Our starting design is a 64-residue minibinder with two helices, set against a bacterial DUF4365 domain-containing protein. All the structures and binding outcomes we will see come from computation, and none from measurement.

Target sequence: MLDNESKERALVGEVISTVALAGQISREFNVSDHAIDMEIEFKDDAGEATGKKLYLQLKSGDSYLRQRRDEVEVFEIKKERHAGYWMSQAFPVLLVIRDSEGEVRWMEVRDWLKRAVDSGKKAVTQIVFEGERFDVMSVRRWREKALGPIATRKV

Starting binder: SYTKEEKEERIEFLKEFRDAIFKEYEKVKKEAEKNPSEQTEEMMRELRDNYDWFDAKIKEAEAQ

Computed backbone of the complex, before any changes:
């Protein structure tokens, strides 16, 4: 069984590989504030960096998602300031979770948390995790959202 | 409607997030002054939009 550090490094490697296969840029932050580990920057159809980004927080292990009785998966925010960090970011923040079976899923959490705050919640301590599979296709879908129509016809 | 205490708690809660965005904006602004770029301009635009979202929610709460 891999230790936690090795599991984390394996997930970083899978993210780098998947983002590269999708034709996009990934960068790992060396000095993390403990709330964001990596970024994706999207390229246009000419291959130029666009400045449109996603921020990623990576988690590998079984302890991050708790299954409730109704089969809803919940991610518990252990440090209250992390919700603030995520909501305060310039770009979407995606929570990337690799489970014990090796399945990697990701979910946008910045706007999810903002909607929870807008609904009148007094504390943001849990996220209902509805992550989709992290793969080349989901990276491409996020690129389409980030770039919109401007990226698609200028080659 | 909110009680006075609930209103004050919500406003303080929202301000924590707005203030965090302002701190990030200041960092990016300093970088942009040294190295103007499309990337830092985009970041500043997004941070301003996010700041304005929380500021609007604070104003809504203050009016209730």
């Amino acid at each position: 069984m891999l230790d936690n550090e090795s599991k984390e490094r394996a997930l970083v490697g899978e993210v780098i590989s998947t983002v590269a296969l999708a034709g996009q840029i990934s960068r790992e932050f060396n000095v993390s504030d403990h709330a964001i580990d990596m970024e994706i920057e999207f390229k246009d159809d000419a291959g130029e960096a666009t400045g449109k980004k996603l921020y990623l927080q990576l988690k590998s292990g079984d302890s991050y998602l708790r299954q409730r009785r109704d089969e809803v998966e919940v991610f518990e925010i252990k440090k209250e300031r992390h919700a603030g960090y995520w909501m305060s970011q310039a770009f979407p923040v995606l929570l990337v979770i690799r489970d014990s079976e090796g399945e990697v899923r990701w979910m946008e959490v910045r706007d999810w948390l903002k909607r929870a705050v807008d609904s009148g919640k007094k504390a943001v301590t849990q996220i209902v995790f509805e992550g989709e599979r992290f793969d080349v296709m989901s990276v491409r879908r996020w690129r389409e959202k980030a770039l919109g129509p401007i990226a698609t016809r200028k080659v | 409607s909110y009680t006075k205490e609930e209103k004050e708690e919500r406003i303080e809660f929202l301000k924590e997030f707005r203030d965090a965005i302002f701190k990030e904006y200041e960092k990016v602004k300093k970088e942009a002054e040294k190295n103007p770029s499309e990337q830092t301009e985009e970041m500043m635009r997004e941070l301003r939009d996010n700041y304005d979202w929380f500021d609007a929610k604070i104003k809504e709460a203050e009016a209730q």

On the binder's first helix, F13 rests on the target's V117 and K122, F17 on G84 and M87, and I21 on S88. E6 forms a salt bridge with target K122, and R10 hydrogen-bonds to the backbone of V117. The second helix runs from the target's K52, F91 and A90 across to M87, K114 and D118. Each design mutates the parent, the best binder so far, and is compared with it.

## Design 1: W53E

W53E sends computed binding sharply down. The binder's tryptophan lies against target K114 and D118, and with glutamate there is no reliable pose. Losing a broad ring and placing a negative charge near D118 could both contribute.

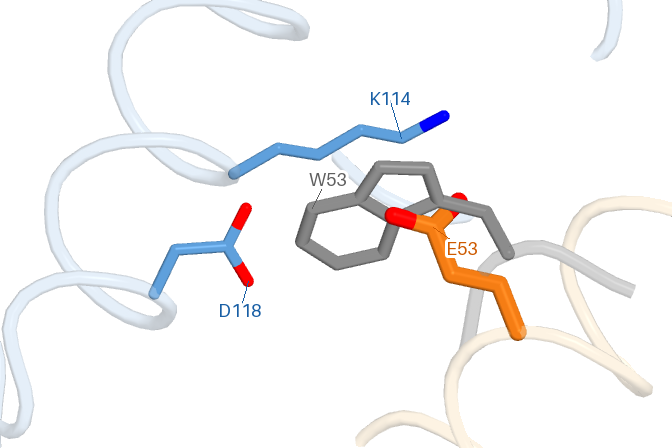
W53E beside target K114 and D118, with the old side chain gray, the new one orange and target residues blue. Throughout, dashed lines are the polar contacts of just the one model drawn; the text counts only contacts that most of the models share.

## Design 2: F13L/F54L

F13L/F54L is computed to be strongly unfavorable. Binder F13 covers target V117 and K122, while F54 covers M87 and K114. Leucine keeps both sites hydrophobic but is smaller, and the binder's placement becomes uncertain. This pair alone cannot tell us which change matters.

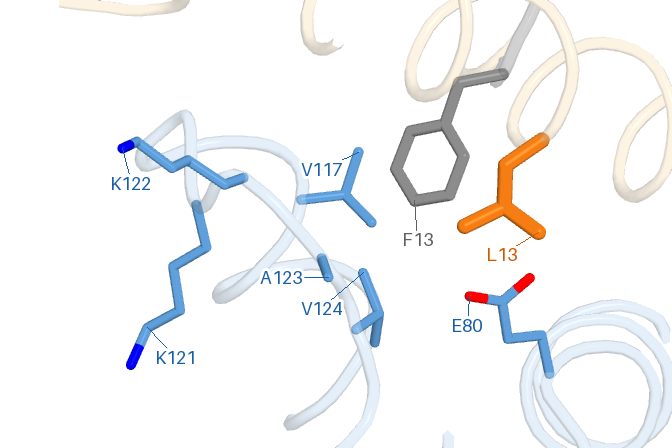
F13L with target E80, V117 and K121 through V124.

## Design 3: F13I/L47P/N50M

With F13I/L47P/N50M, computed binding drops steeply. No dependable pose emerges, and there are several suspects. The ring at 13 goes, proline enters the helix facing target A90, and methionine cannot reproduce N50's hydrogen bonds to target K114 and the backbone of M87 and Q89.

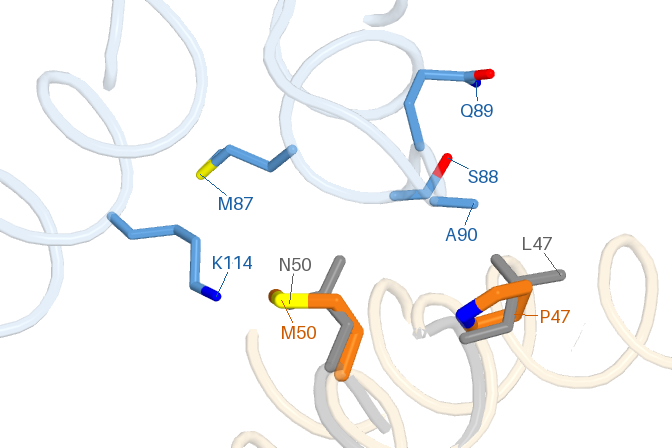
N50M and L47P overlaid on the parent's pose, near target M87, A90 and K114.

## Design 4: F54V

F54V alone takes computed binding far down. The model can no longer place the binder with confidence. Short, branched valine probably cannot reach across target M87 and K114 as the ring does, and it is also less comfortable in a helix.

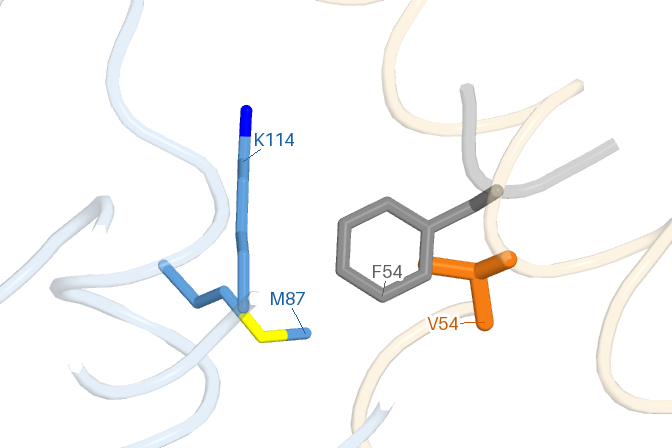
F54V beside target M87 and K114.

## Design 5: L47P

L47P is also computed to be highly unfavorable. The leucine's contact with target A90 gives way to an unresolved pose. Proline lacks a backbone amide hydrogen and likely distorts the second helix, which could by itself account for design 3.

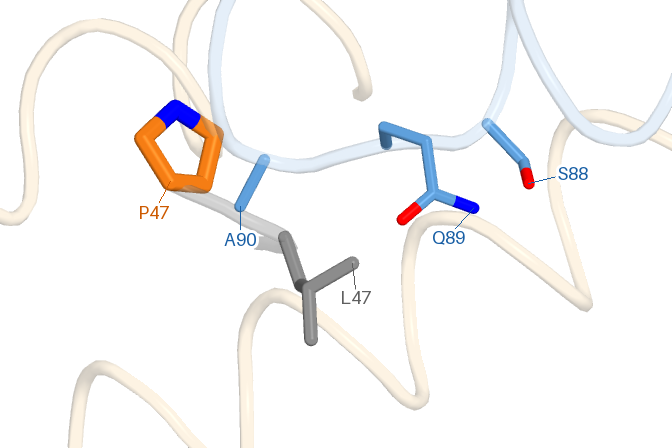
L47P near target S88, Q89 and A90.

## Design 6: R10M/A20N/K57M

Computed binding falls a long way with R10M/A20N/K57M. The methionines remove the groups that bond to the target's V117 backbone and D118 side chain, while A20 only grazes target S88. With no trustworthy pose, we cannot divide the blame.

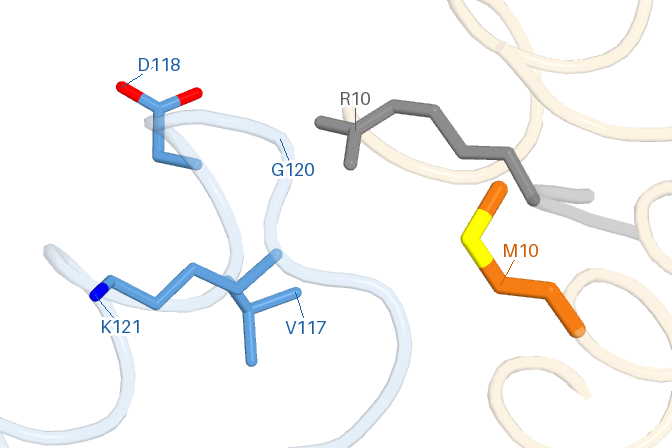
R10M near target V117, D118, G120 and K121.

## Design 7: R10G

For R10G, computed binding goes down. The pose is again uncertain. Glycine has no side chain to reach the backbone of target V117, and its flexibility may loosen the first helix. We keep the starting design as parent.

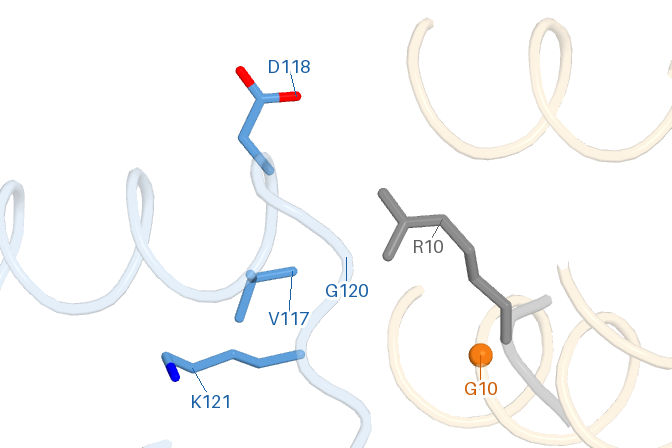
R10G overlaid on the parent's pose, near target V117, D118, G120 and K121.

## Design 8: F13L

F13L on its own is computed to be favorable, and it becomes the parent. The binder shifts, and position 13 trades target V117 and K122 for E80 and R81. Binder E16 now forms a salt bridge with R81, F17 leans on R81, and W53 reaches M87, although R10 loses its backbone bond and K57 its packing on D118.

The smaller side chain may let the helices settle differently. Looking back, this points to F54L as the trouble in design 2.

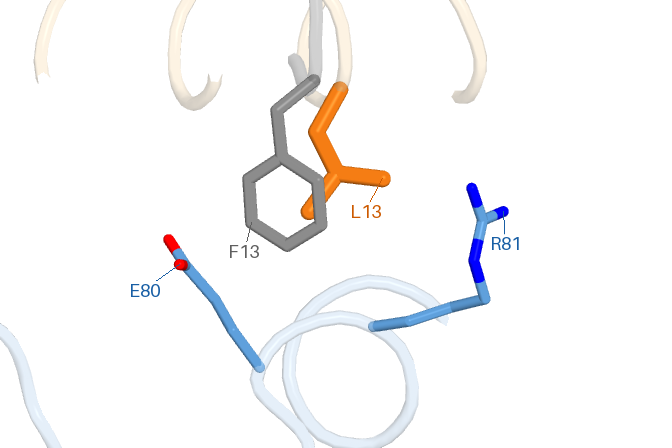
F13L with target E80 and R81, the old binder overlaid on the new pose.

## Design 9: E9Q/E16G/E24N

E9Q/E16G/E24N raises computed binding, and we carry all three forward. Binder E24 had no lasting contact, whereas N24 sits on target S88 and hydrogen-bonds to its backbone, a job well suited to an amide. Q9 brushes target K122, and G16 gives up the salt bridge to R81.

The pose moves again: L13 leaves E80 and R81, binder Y2 bonds to the target's G120 backbone, and E6 rests on K122. N24 is an appealing explanation, but it is not tested alone.

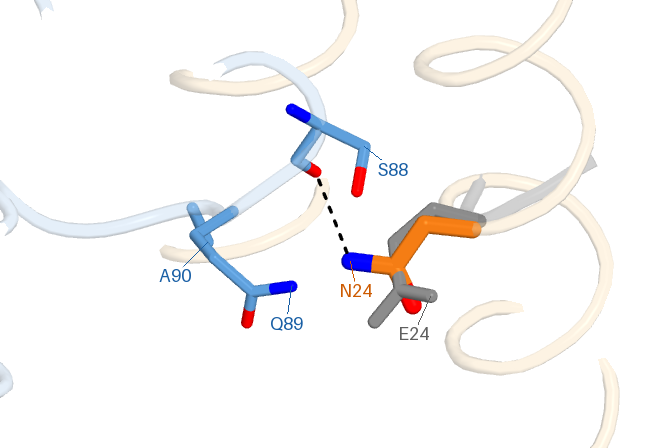
E24N near target S88, Q89 and A90, the old binder overlaid on the new pose.

## Design 10: I21V/F54L

I21V/F54L brings a large fall in computed binding. Position 21 moves from target M87 to S88, and L54 keeps M87 but loses K114. Binder L13 also comes off V117, and new polar contacts elsewhere do not compensate. The earlier results make the missing ring at 54 the likelier cause.

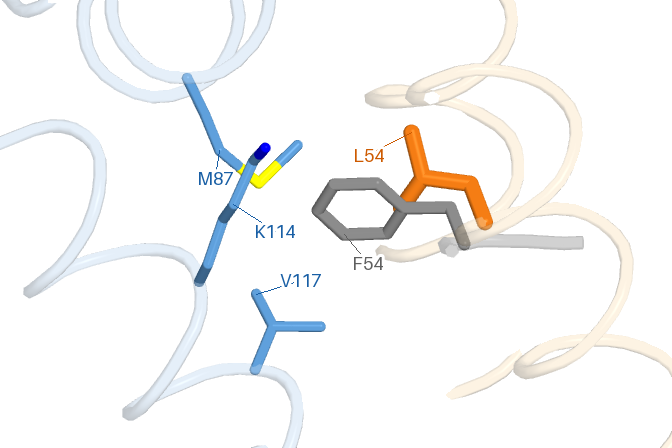
F54L with target M87, K114 and V117.

## Design 11: N24D/Q39R

N24D/Q39R is computed to be very unfavorable. No convincing pose remains. Aspartate lacks the amide with which N24 can donate a hydrogen bond to the target's S88 backbone. Arginine at 39, where glutamine skims target G51 and K53, brings positive charge toward a lysine. Either could hurt.

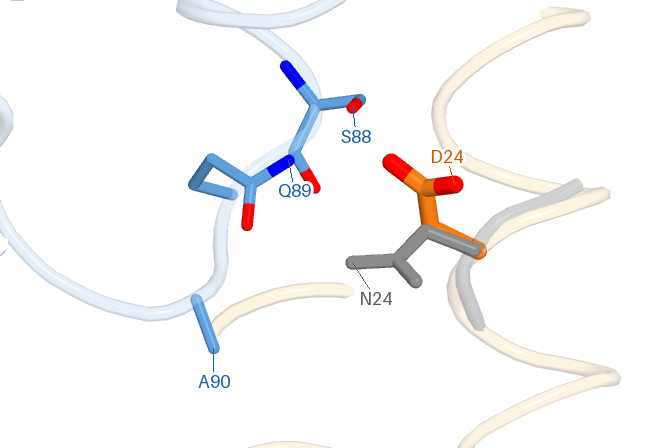
N24D overlaid on the parent's pose, near target S88, Q89 and A90.

## Design 12: E6T/E46K/F54L

Under E6T/E46K/F54L, computed binding plunges. In the parent, E6 touches target K122 and E46 touches A90, but here the arrangement is in doubt. Removing acids near a lysine-rich surface may be costly, though F54L again clouds the comparison.

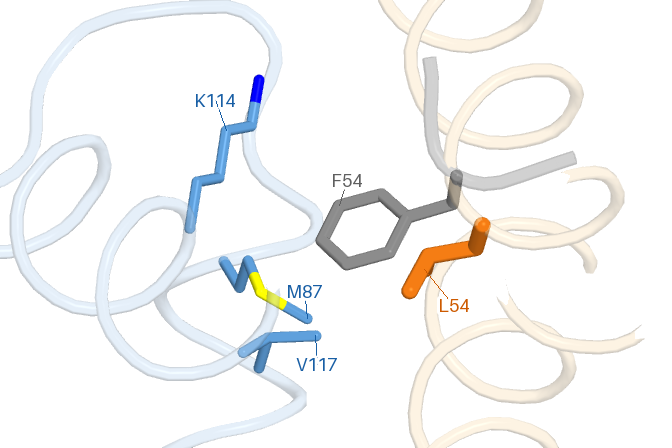
F54L alongside target M87, K114 and V117.

## Design 13: L14F/I21V

L14F/I21V leaves computed binding about level, so the parent stays. F14 rests on target V117 as leucine did, and V21 again moves from M87 to S88. Binder R10 gains a bond to the D118 backbone while Y2 loses G120. Valine appears tolerable in this pairing, which strengthens the case against F54L in design 10.

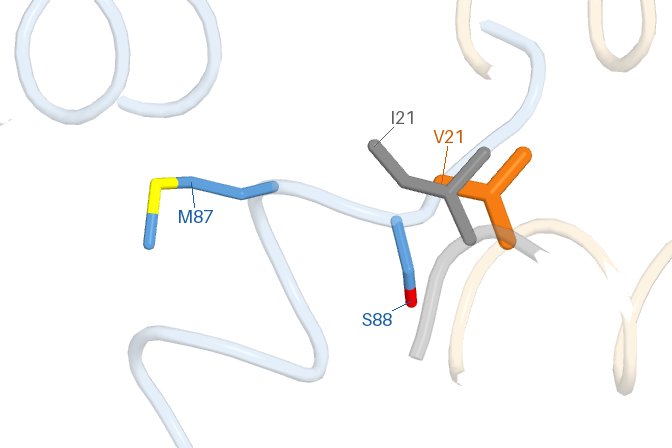
I21V beside target M87 and S88.

## Design 14: E42A/K57A

E42A/K57A is computed to be unfavorable. Binder E42 pairs with target K52, and binder K57 with target D118, but neither alanine keeps a stable contact. These salt bridges toward opposite ends of the second helix seem useful, though we cannot weigh them separately.

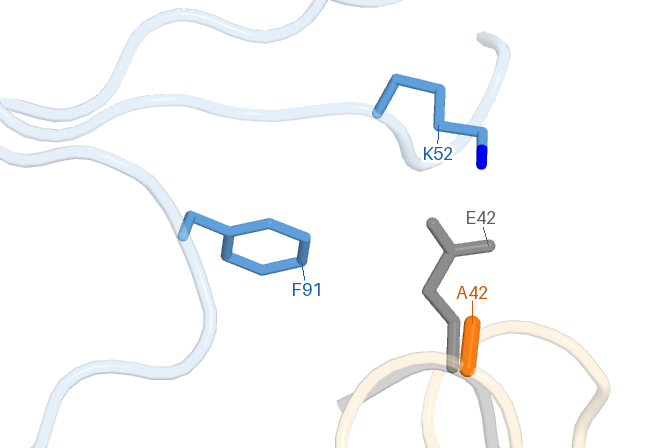
E42A near target K52 and F91.

## Design 15: E12D

With E12D, computed binding is essentially unchanged, and the mutation is not kept. Neither acid holds a contact with the target, so shortening the side chain while keeping its charge probably disturbs little.

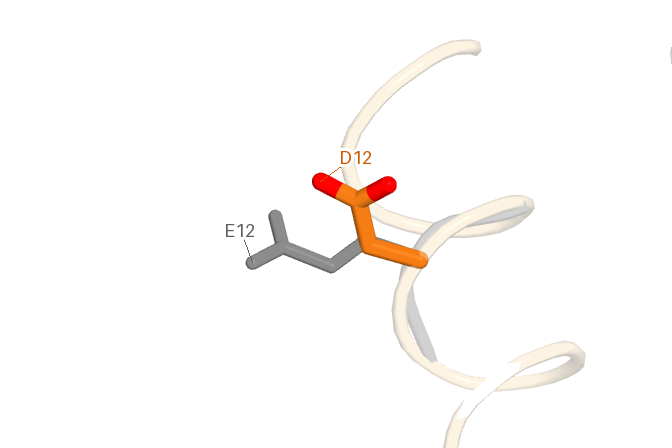
E12D, with no target residue near enough to draw.

## Design 16: R10W/F17M

Computed binding goes down heavily for R10W/F17M. W10 spreads over target V117 and K122 through V124, but loses arginine's bond to the V117 backbone. M17 keeps target A83, G84 and M87 while letting go of V117. Binder Y2 and E6 also lose their hold on G120 and K122. The tryptophan may displace that end of the helix, or methionine may fill its site less well.

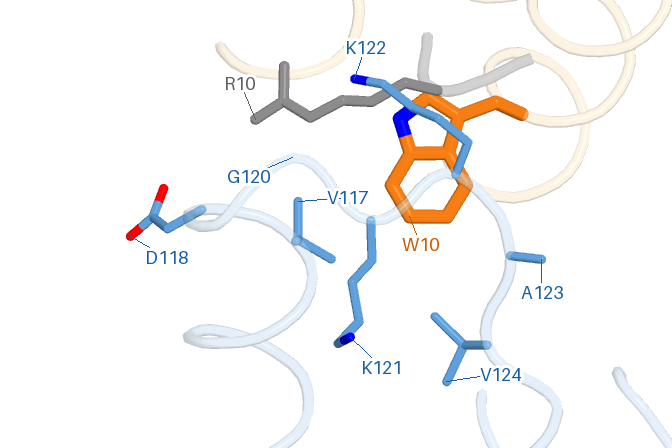
R10W with target V117, D118 and G120 through V124.

## Design 17: Q39V/K57R

Q39V/K57R sends computed binding up, giving us a new parent. V39 settles onto target G51, which glutamine only skimmed, and R57 preserves the salt bridge to D118. Elsewhere, binder L13 reaches target V124, F17 reaches L113, and E46 pairs with R110. Compact valine may suit the exposed backbone of a glycine, and arginine offers aspartate a broader bonding group, but the gain belongs to the pair.

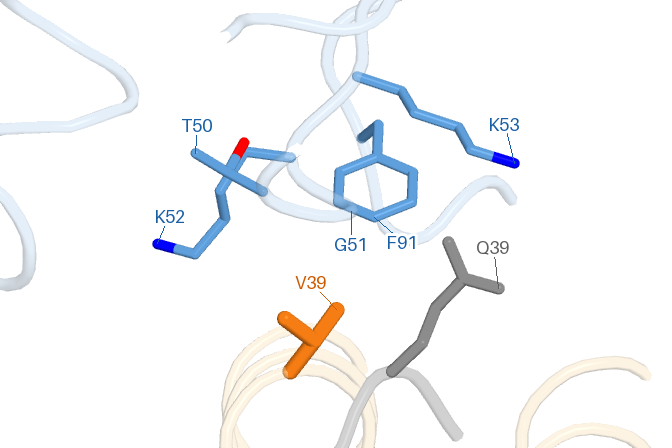
Q39V near target T50 through K53 and F91.

## Design 18: L13Y/N24H

L13Y/N24H lowers computed binding. Both residues actually add contacts: Y13 reaches target E80 and bonds to the V124 backbone, while H24 keeps the S88 bond and touches Q89. However, binder F17 loses L113 and V117. Added bulk may lift it off that hydrophobic patch, which would fit leucine's earlier advantage over phenylalanine at 13.

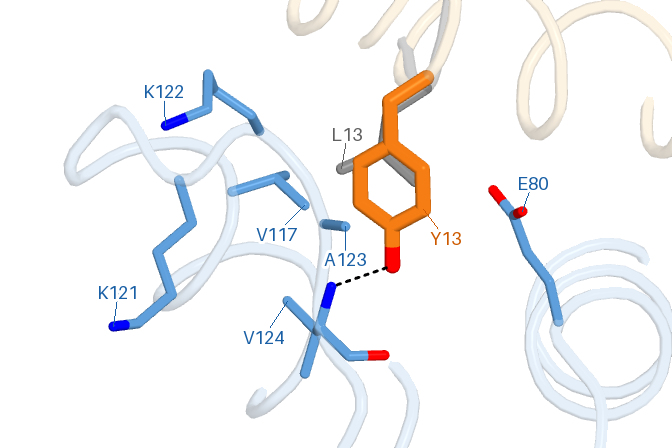
L13Y with target E80, V117 and K121 through V124.

## Design 19: R10Y/D49S

R10Y/D49S makes no real difference to computed binding, and the parent stands. Tyrosine keeps the hydrogen bond to the target's V117 backbone and the contact with G120, while position 49 has no lasting contact either way. At 10, reaching that backbone may matter more than carrying a positive charge.

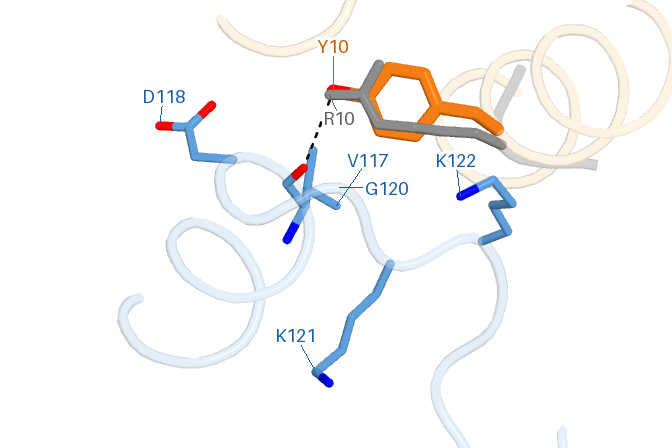
R10Y near target V117, D118 and G120 through K122.

## What this target wants

The best binder overall is design 17, which carries E9Q/F13L/E16G/E24N/Q39V/K57R. Its computed binding is far above the start's, and its interface is predicted with confidence.

Final binder: SYTKEEKEQRIELLKGFRDAIFKNYEKVKKEAEKNPSEVTEEMMRELRDNYDWFDARIKEAEAQ

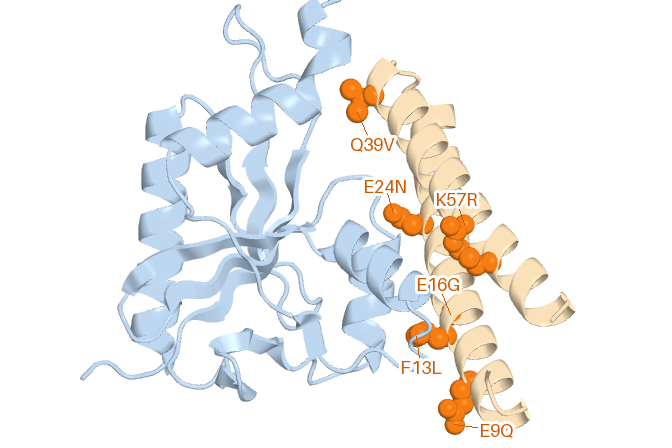
The final complex, with the target pale blue, the binder pale orange and side chains changed from the start as orange spheres.

The predictions favor a hydrophobic center over target M87, V117 and the stem of K114. The clearest support is for the binder's aromatic W53 and F54. F17 covers the neighboring patch, and leucine is preferred to phenylalanine at 13. I21, M43 and L47 extend the packing toward target S88, A90 and F91, with compact V39 on G51.

Around that center, the predictions favor hydrogen-bond donors facing the target's backbone: arginine or tyrosine at 10 for V117, and asparagine at 24 for S88. Binder N50 bonds to target K114. Charges are complementary, with binder E42 facing target K52 and R153, E46 facing R110, and R57 facing D118, although much of this evidence comes from combined mutations.

The computed results argue against shrinking F54, putting an acid at 53, placing proline at 47 or glycine at 10, and stripping the salt bridges. They also caution against adding bulk just to gain contacts when it may cost packing at the center.